The binder covers a mostly helical surface of a RelE/ParE family toxin from a Flavobacteriaceae type II toxin-antitoxin system, where charged and hydrophobic side chains lie beside a short strand. All structures and binding effects described here are computed, not measured.

Target sequence: MVRTIRWTSRADRIFTEILEFYYRSTKSKSYSRKLNREIDEVLELIKIYPFLGMPSDVAYTRVFVSGHFKIFYEVKPDEIVVQLVWDTRQDPEKFPLT

Starting nanobody (VHH): QVQLVESGGGLVQPGGSLRLSCAASGFTIRENTMYWVRQAPGKGPEWLSHMTSGDVVIKYTDSVKGRFTISRDNAKNTLYLQMNSLKPDDTAVYYCVARLYENKGLDYWGQGTQVTVSS

Modelled complex:
């Protein structure tokens, strides 16, 4: 059975804010499209190799590093749950997972 | 005043198609992120698809990918969801949701339109 990708509401909002930020700050669609494609490609790889990311300090959550971004996700029997896409250049005190 | 009004729901047989519309007023949908969300009886909301500002990125949840298509007509300020190959599990109230760039942290919801997939 092939796992599906599910984004939590928080993960989706935060990632969308990242895409919006780059669209507006660069006045171009290209970086946001590239970033989205890169994240999608990593998530498709995680569907095949669910334990590719390392265990994290957040319970049941693994982390995969892609460029300047960390992808926090949980492996469930039928799905991969994206908990957060974190920009490592942001203030670590704003990290939203506990 | 921000307002979102969904329409196009109804009763349809499995395998059928529906097109939902969401007429927006009080803001320009082209430059804001727009979502389709559904809520089935006894379940929490499921965020199905969205288009970011300027149509830069379009995303779908896996459960609808390949069957549903989000689009918008900026001249009519209207968001659409084309739903094909409908299944009984797609039965839900469907909501249009806007996240305005100026009002980060706030989501604006329509009233919803009922979709029922049953023989």

Numbering is sequential along each chain, with no antibody scheme. The binder's CDR2 lies across target residues from Thr16 to Asp40, while CDR1 and CDR3 reach the stretch from Asp12 to Arg24. Each variant is compared with the parent sequence, the best design so far, and all mutations are in the binder.

## Variant 1

V56F ranks worse. In CDR2, Val56 rests against the target's Tyr23 and Lys29, and its backbone hydrogen-bonds to Arg33. Phenylalanine trades these contacts for Leu19 and Ser32, while binder Ser53 and Asp55 also lose hydrogen bonds. The ring probably needs more room than this site offers.

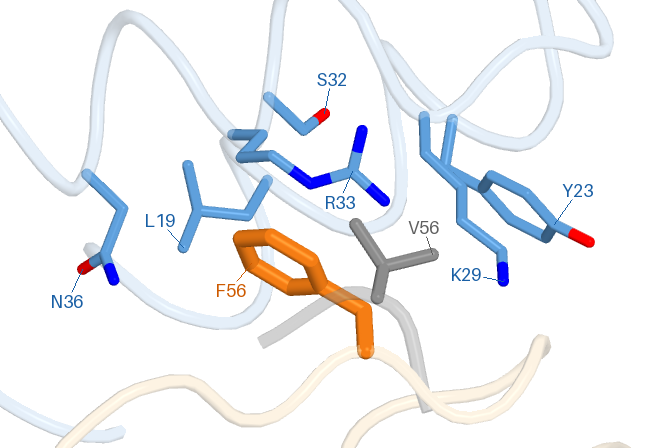
V56F near target Leu19, Tyr23, Lys29 and Ser32, with the old side chain gray, the new one orange and target residues blue. Each close-up shows one of several predicted models, with close polar atoms joined by dashes; some don't hold up in repeat predictions, and the text doesn't count them.

## Variant 2

S53H is predicted to weaken binding greatly. Ser53 in CDR2 hydrogen-bonds to the target's Glu20 and Arg24 and touches Tyr23. Histidine yields no reliable complex, perhaps because its ring cannot stand in for a small hydroxyl.

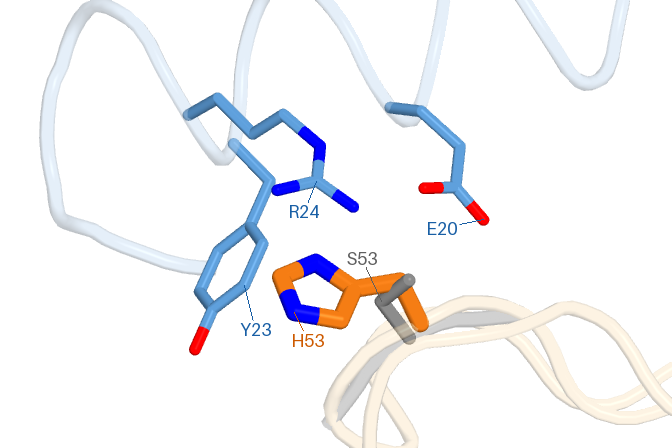
S53H with target Glu20, Tyr23 and Arg24.

## Variant 3

V57P/K59R, both in CDR2, ranks far worse. Val57 contacts the target's Leu19 and Asn36, and Lys59 hydrogen-bonds to Asn36 and forms a salt bridge with Asp40. The variant's placement is uncertain. Arginine keeps the charge and proline constrains the backbone, but their effects cannot be separated.

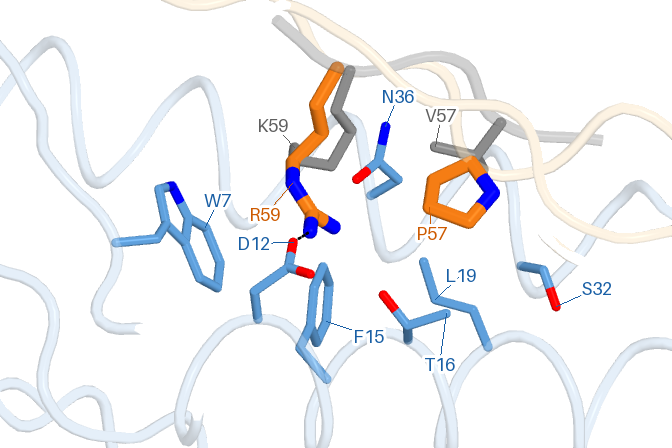
V57P/K59R near target Trp7, Leu19 and Asn36.

## Variant 4

G54L/D55S sharply weakens predicted binding. The original CDR2 residues use their backbones to hydrogen-bond to the target's Lys29 and Arg33, respectively. The loop's shape may change, though no dependable structure shows this.

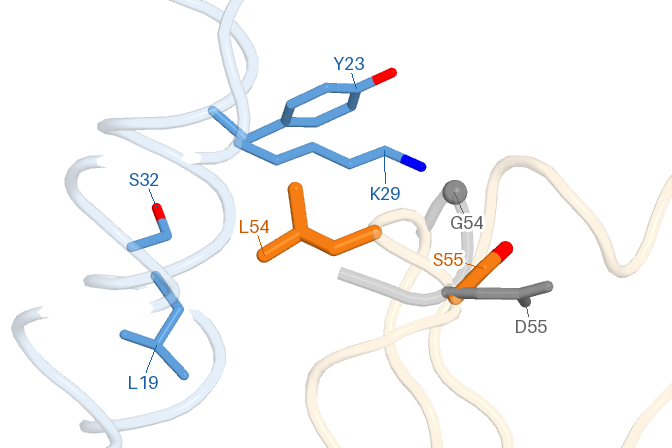
G54L/D55S near target Tyr23, Lys29 and Ser32.

## Variant 5

With S53K/D107S, the design ranks far worse. It removes both the Ser53 hydroxyl and the CDR3 carboxylate that pairs with the target's Arg13. Either loss could matter, and the new contacts remain unresolved.

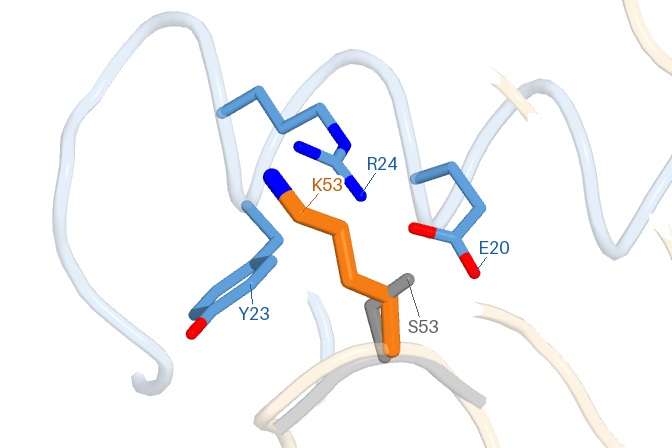
S53K, laid onto the earlier design's pose, with target Glu20, Tyr23 and Arg24.

## Variant 6

E31V/T52L also ranks far worse. The backbone of Glu31 in CDR1 bonds to the target's Arg24, while Thr52 in CDR2 only grazes Thr16, Leu19 and Glu20. The variant has no settled position on the target, and those sparse contacts do not explain the drop.

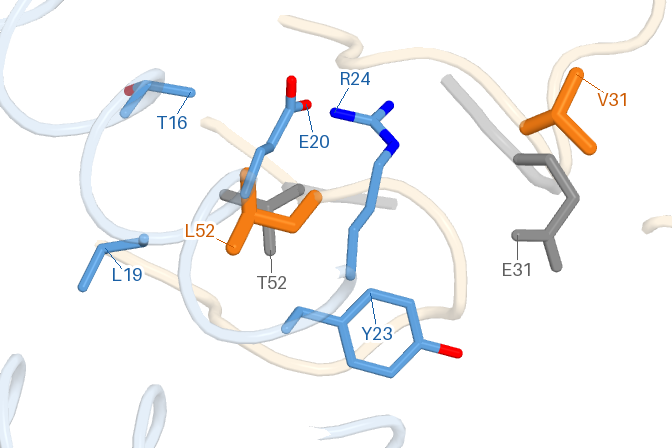
E31V/T52L near target Thr16, Leu19, Glu20 and Arg24.

## Variant 7

E31D/R99I leaves predicted binding about the same. Asp31 keeps the backbone bond to the target's Arg24. In CDR3, isoleucine preserves contact with the target's Arg13 while removing a positive charge beside it, with no net gain for the pair.

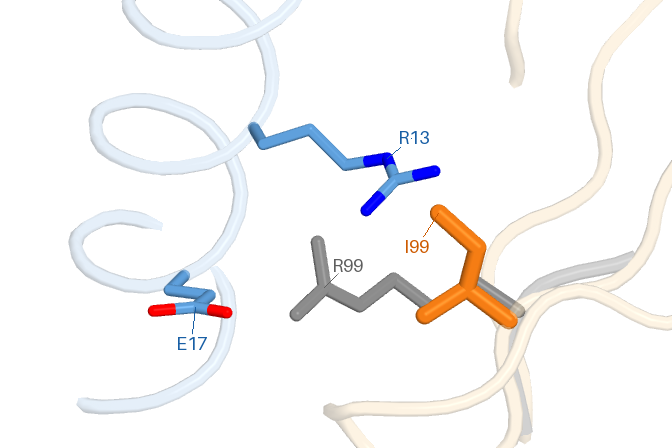
R99I with target Arg13 and Glu17.

## Variant 8

T52N/Y101M is predicted to weaken binding substantially. It alters the lightly engaged Thr52 and removes the CDR3 tyrosine that leans on the target's Arg24. Without a trustworthy complex, the cause stays open.

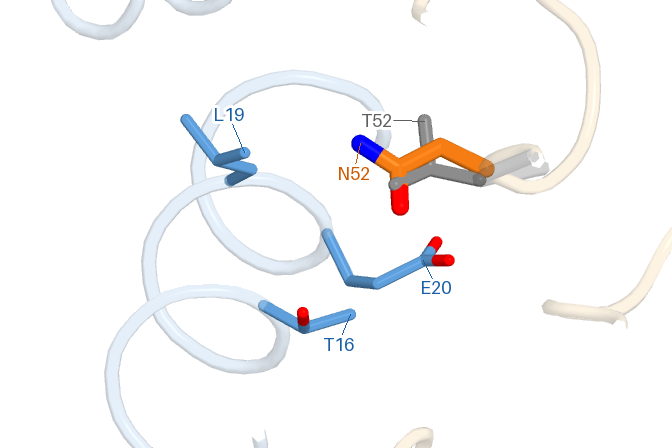
T52N, laid onto the earlier design's pose, with target Thr16, Leu19 and Glu20.

## Variant 9

V56L/Y101L ranks worse. Both sites stay hydrophobic but change shape, one beside the target's Tyr23 and Lys29, the other beside Arg24. The new contacts are uncertain, though the result fits a preference for compact valine at 56.

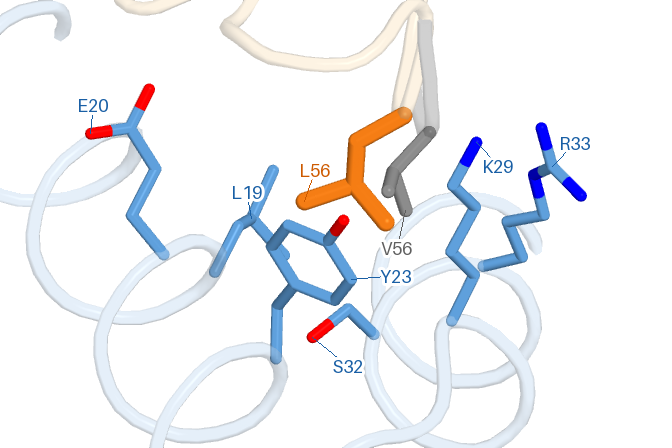
V56L near target Tyr23, Lys29 and Arg33.

## Variant 10

Predicted binding weakens greatly with T52K/G54W. Two small CDR2 residues, near the target's Glu20 and Lys29, become large ones. Crowding is plausible, but no convincing arrangement emerges to implicate either.

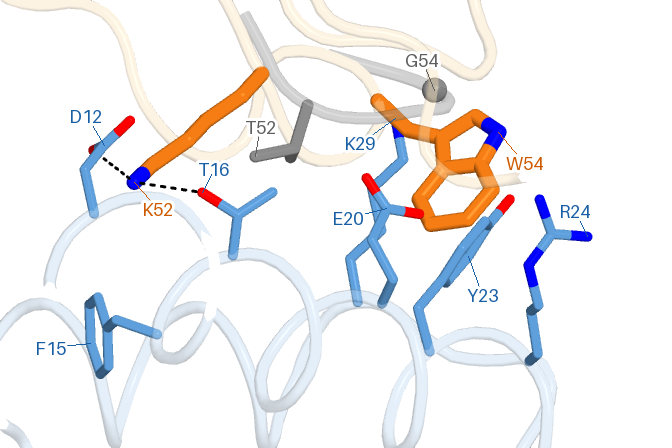
T52K/G54W near target Thr16, Glu20, Tyr23 and Lys29.

## Variant 11

I29L ranks level with the parent sequence. Neither residue at this CDR1 position makes lasting contact with the target, which probably explains the tolerance.

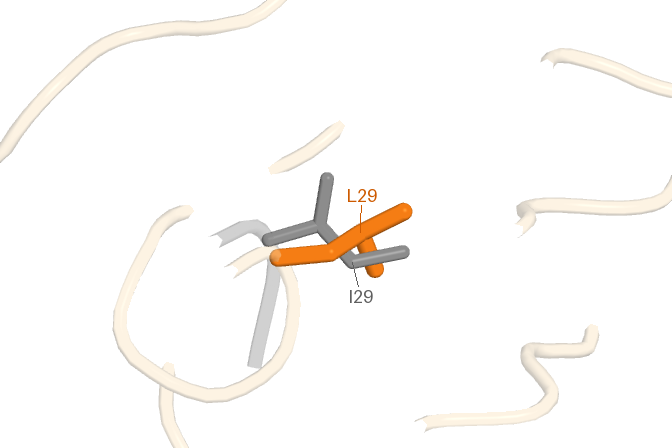
I29L, with no target residue close enough to be drawn.

## Variant 12

G54A/V57P ranks far worse. It changes the glycine bonded to the target's Lys29 and the valine against Leu19, and cannot be docked with confidence. Both variants containing Pro57 fare badly, casting suspicion on proline without isolating it.

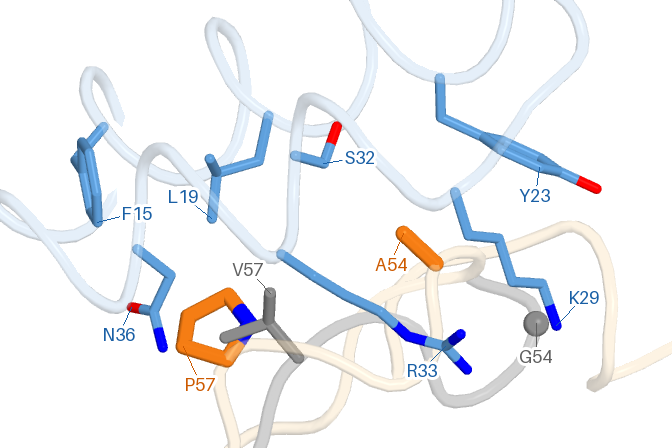
G54A/V57P near target Leu19, Tyr23, Lys29 and Asn36.

## Variant 13

G54K/Y101I is predicted to weaken binding. Lys54 keeps the backbone bond to the target's Lys29 and reaches Tyr23, and Ile101 still touches Arg24. However, binder Ser53 loses its Tyr23 contact and its hydrogen bond to Arg24, which may outweigh the gain.

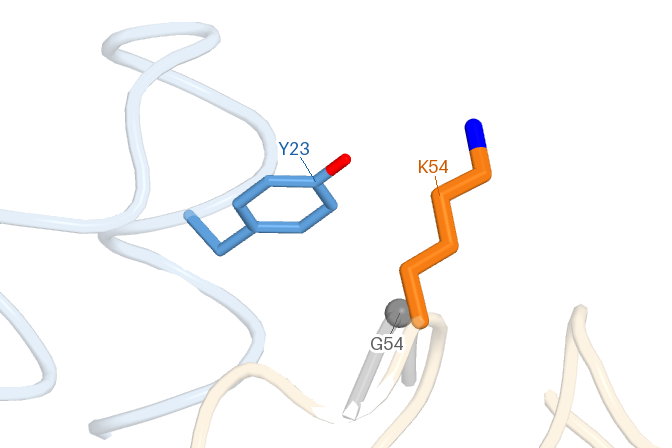
G54K with target Tyr23.

## Variant 14

G54E/V56I ranks worse. Glu54 also reaches the target's Tyr23, and Ile56 retains valine's contacts. Binder Ser53 loses the same two interactions, and Arg99 loses contact with the target's Arg13. Opposite charges at 54 accompany similar changes, suggesting that charge is not the main issue.

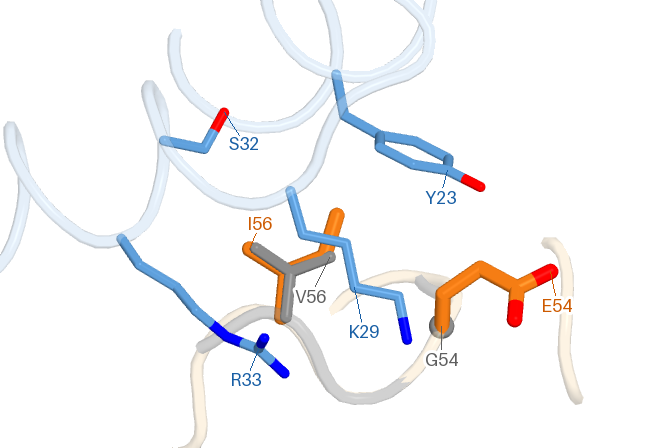
G54E/V56I with target Tyr23, Lys29, Ser32 and Arg33.

## Variant 15

S53I weakens predicted binding. Isoleucine touches the target's Glu20 and Tyr23 but makes none of serine's hydrogen bonds. Together with histidine and lysine, it suggests that this site favors a small polar side chain.

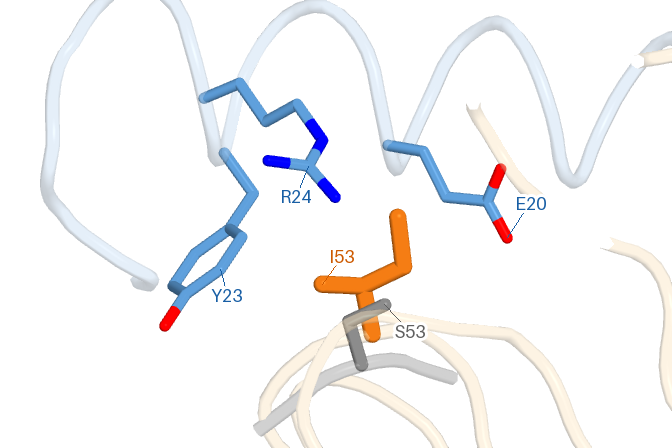
S53I with target Glu20, Tyr23 and Arg24.

## Variant 16

K104W ranks better and becomes the parent sequence. Lys104 in CDR3 has no persistent target contact, whereas tryptophan lies across the target's Arg13, Thr16, Glu17 and Glu20 and hydrogen-bonds to Arg13. Binder Arg99 also gains a salt bridge with the target's Asp12. Covering more of the helix likely helps in this background.

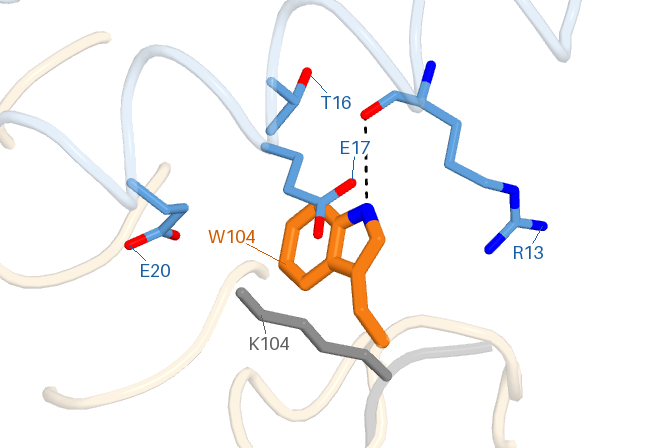
K104W with target Arg13, Thr16, Glu17 and Glu20.

## Variant 17

G54W/V56I ranks far worse than the new parent sequence. Trp54 reaches the target's Tyr23 and Ile56 keeps valine's contacts. Binder Trp104 gains a hydrogen bond to Glu17, but Ser53 again loses Tyr23 and Arg24, and Tyr101 loses Glu20. These shifts do not clearly explain so large a drop.

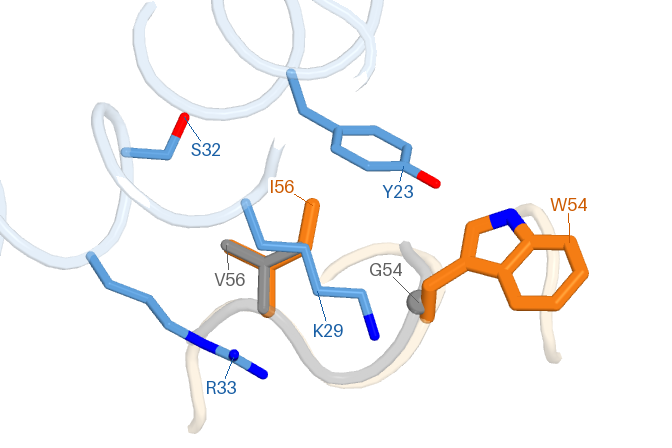
G54W/V56I with target Tyr23, Lys29, Ser32 and Arg33.

## Variant 18

Y35V/Y101Q is predicted to strengthen binding, and both mutations carry forward. In CDR1, Val35 gives up tyrosine's hydrogen bond to the target's Asp12 and scarcely reaches it. Gln101 keeps contact with Glu20 and Arg24 and adds a hydrogen bond to Arg24, while binder Ser53 loses its own. Framework Trp47 now meets the target's Trp7. An amide plausibly suits the charged pair, though either mutation could drive the gain.

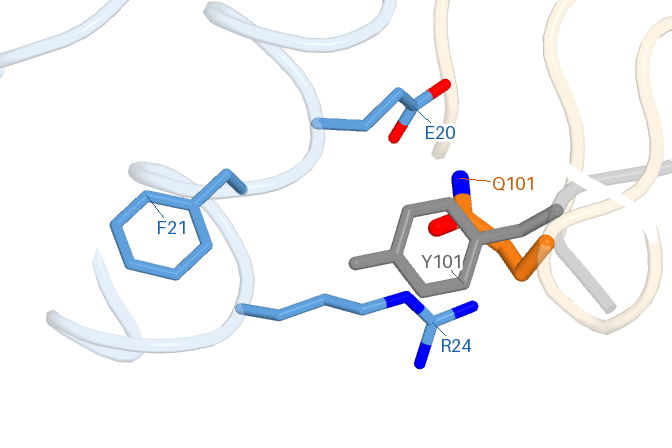
Y101Q with target Glu20, Phe21 and Arg24.

## Variant 19

G54W/W104K ranks better, and both mutations are kept. Trp54 adds contact with the target's Tyr23, which binder Ser53 gives up, and retains the backbone bond to Lys29. Trp104, by now against Glu17 and Phe21, reverts to a lysine that only brushes Glu17. Trp54 previously came with Lys52 or Ile56 and with both original tyrosines, so its value may depend on context. Neither mutation can be credited alone.

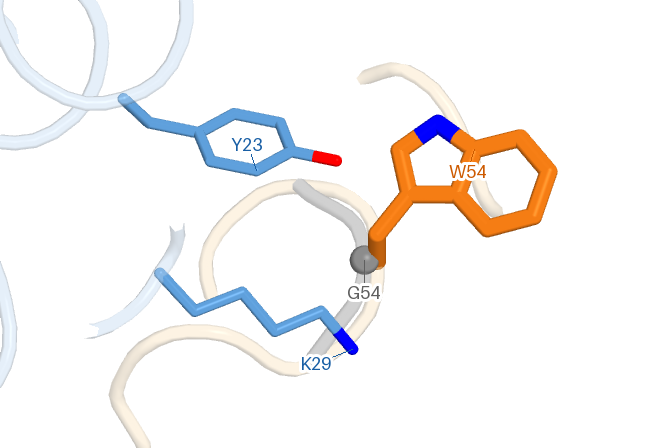
G54W with target Tyr23 and Lys29.

## What the target favors

The best design carries Y35V/G54W/Y101Q. It ranks far better than the start, and its predicted interface is confident.

Final sequence: QVQLVESGGGLVQPGGSLRLSCAASGFTIRENTMVWVRQAPGKGPEWLSHMTSWDVVIKYTDSVKGRFTISRDNAKNTLYLQMNSLKPDDTAVYYCVARLQENKGLDYWGQGTQVTVSS

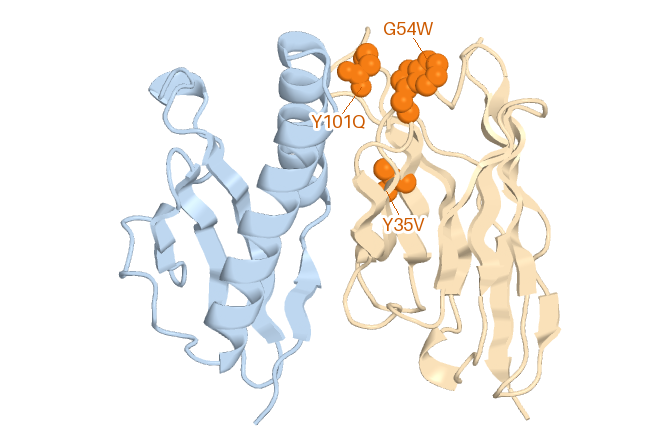
The final complex, with the target pale blue, the binder pale orange and side chains that differ from the start as orange spheres.

The predictions favor an interface centered on CDR2. Binder position 53 suits a small hydroxyl for the target's Glu20 and Arg24. Compact valines at 56 and 57 cover Tyr23, Lys29 and Leu19, while the backbone at 54 to 56 bonds to Lys29 and Arg33. Lys59 supplies a positive partner for Asp40.

Outside CDR2, the best model places binder Thr33 and the Gln101 amide against the target's Glu20, with Gln101 also bonding to Arg24. Binder Arg99 pairs with Asp12, and Trp47 meets Trp7. Tryptophan can serve at 54 or 104, depending on the surrounding sequence.

The predictions argue against larger residues at 53 or 56 and, less firmly because they come only in pairs, against proline at 57 or replacing Thr52. A new contact is best judged together with what its neighbors lose.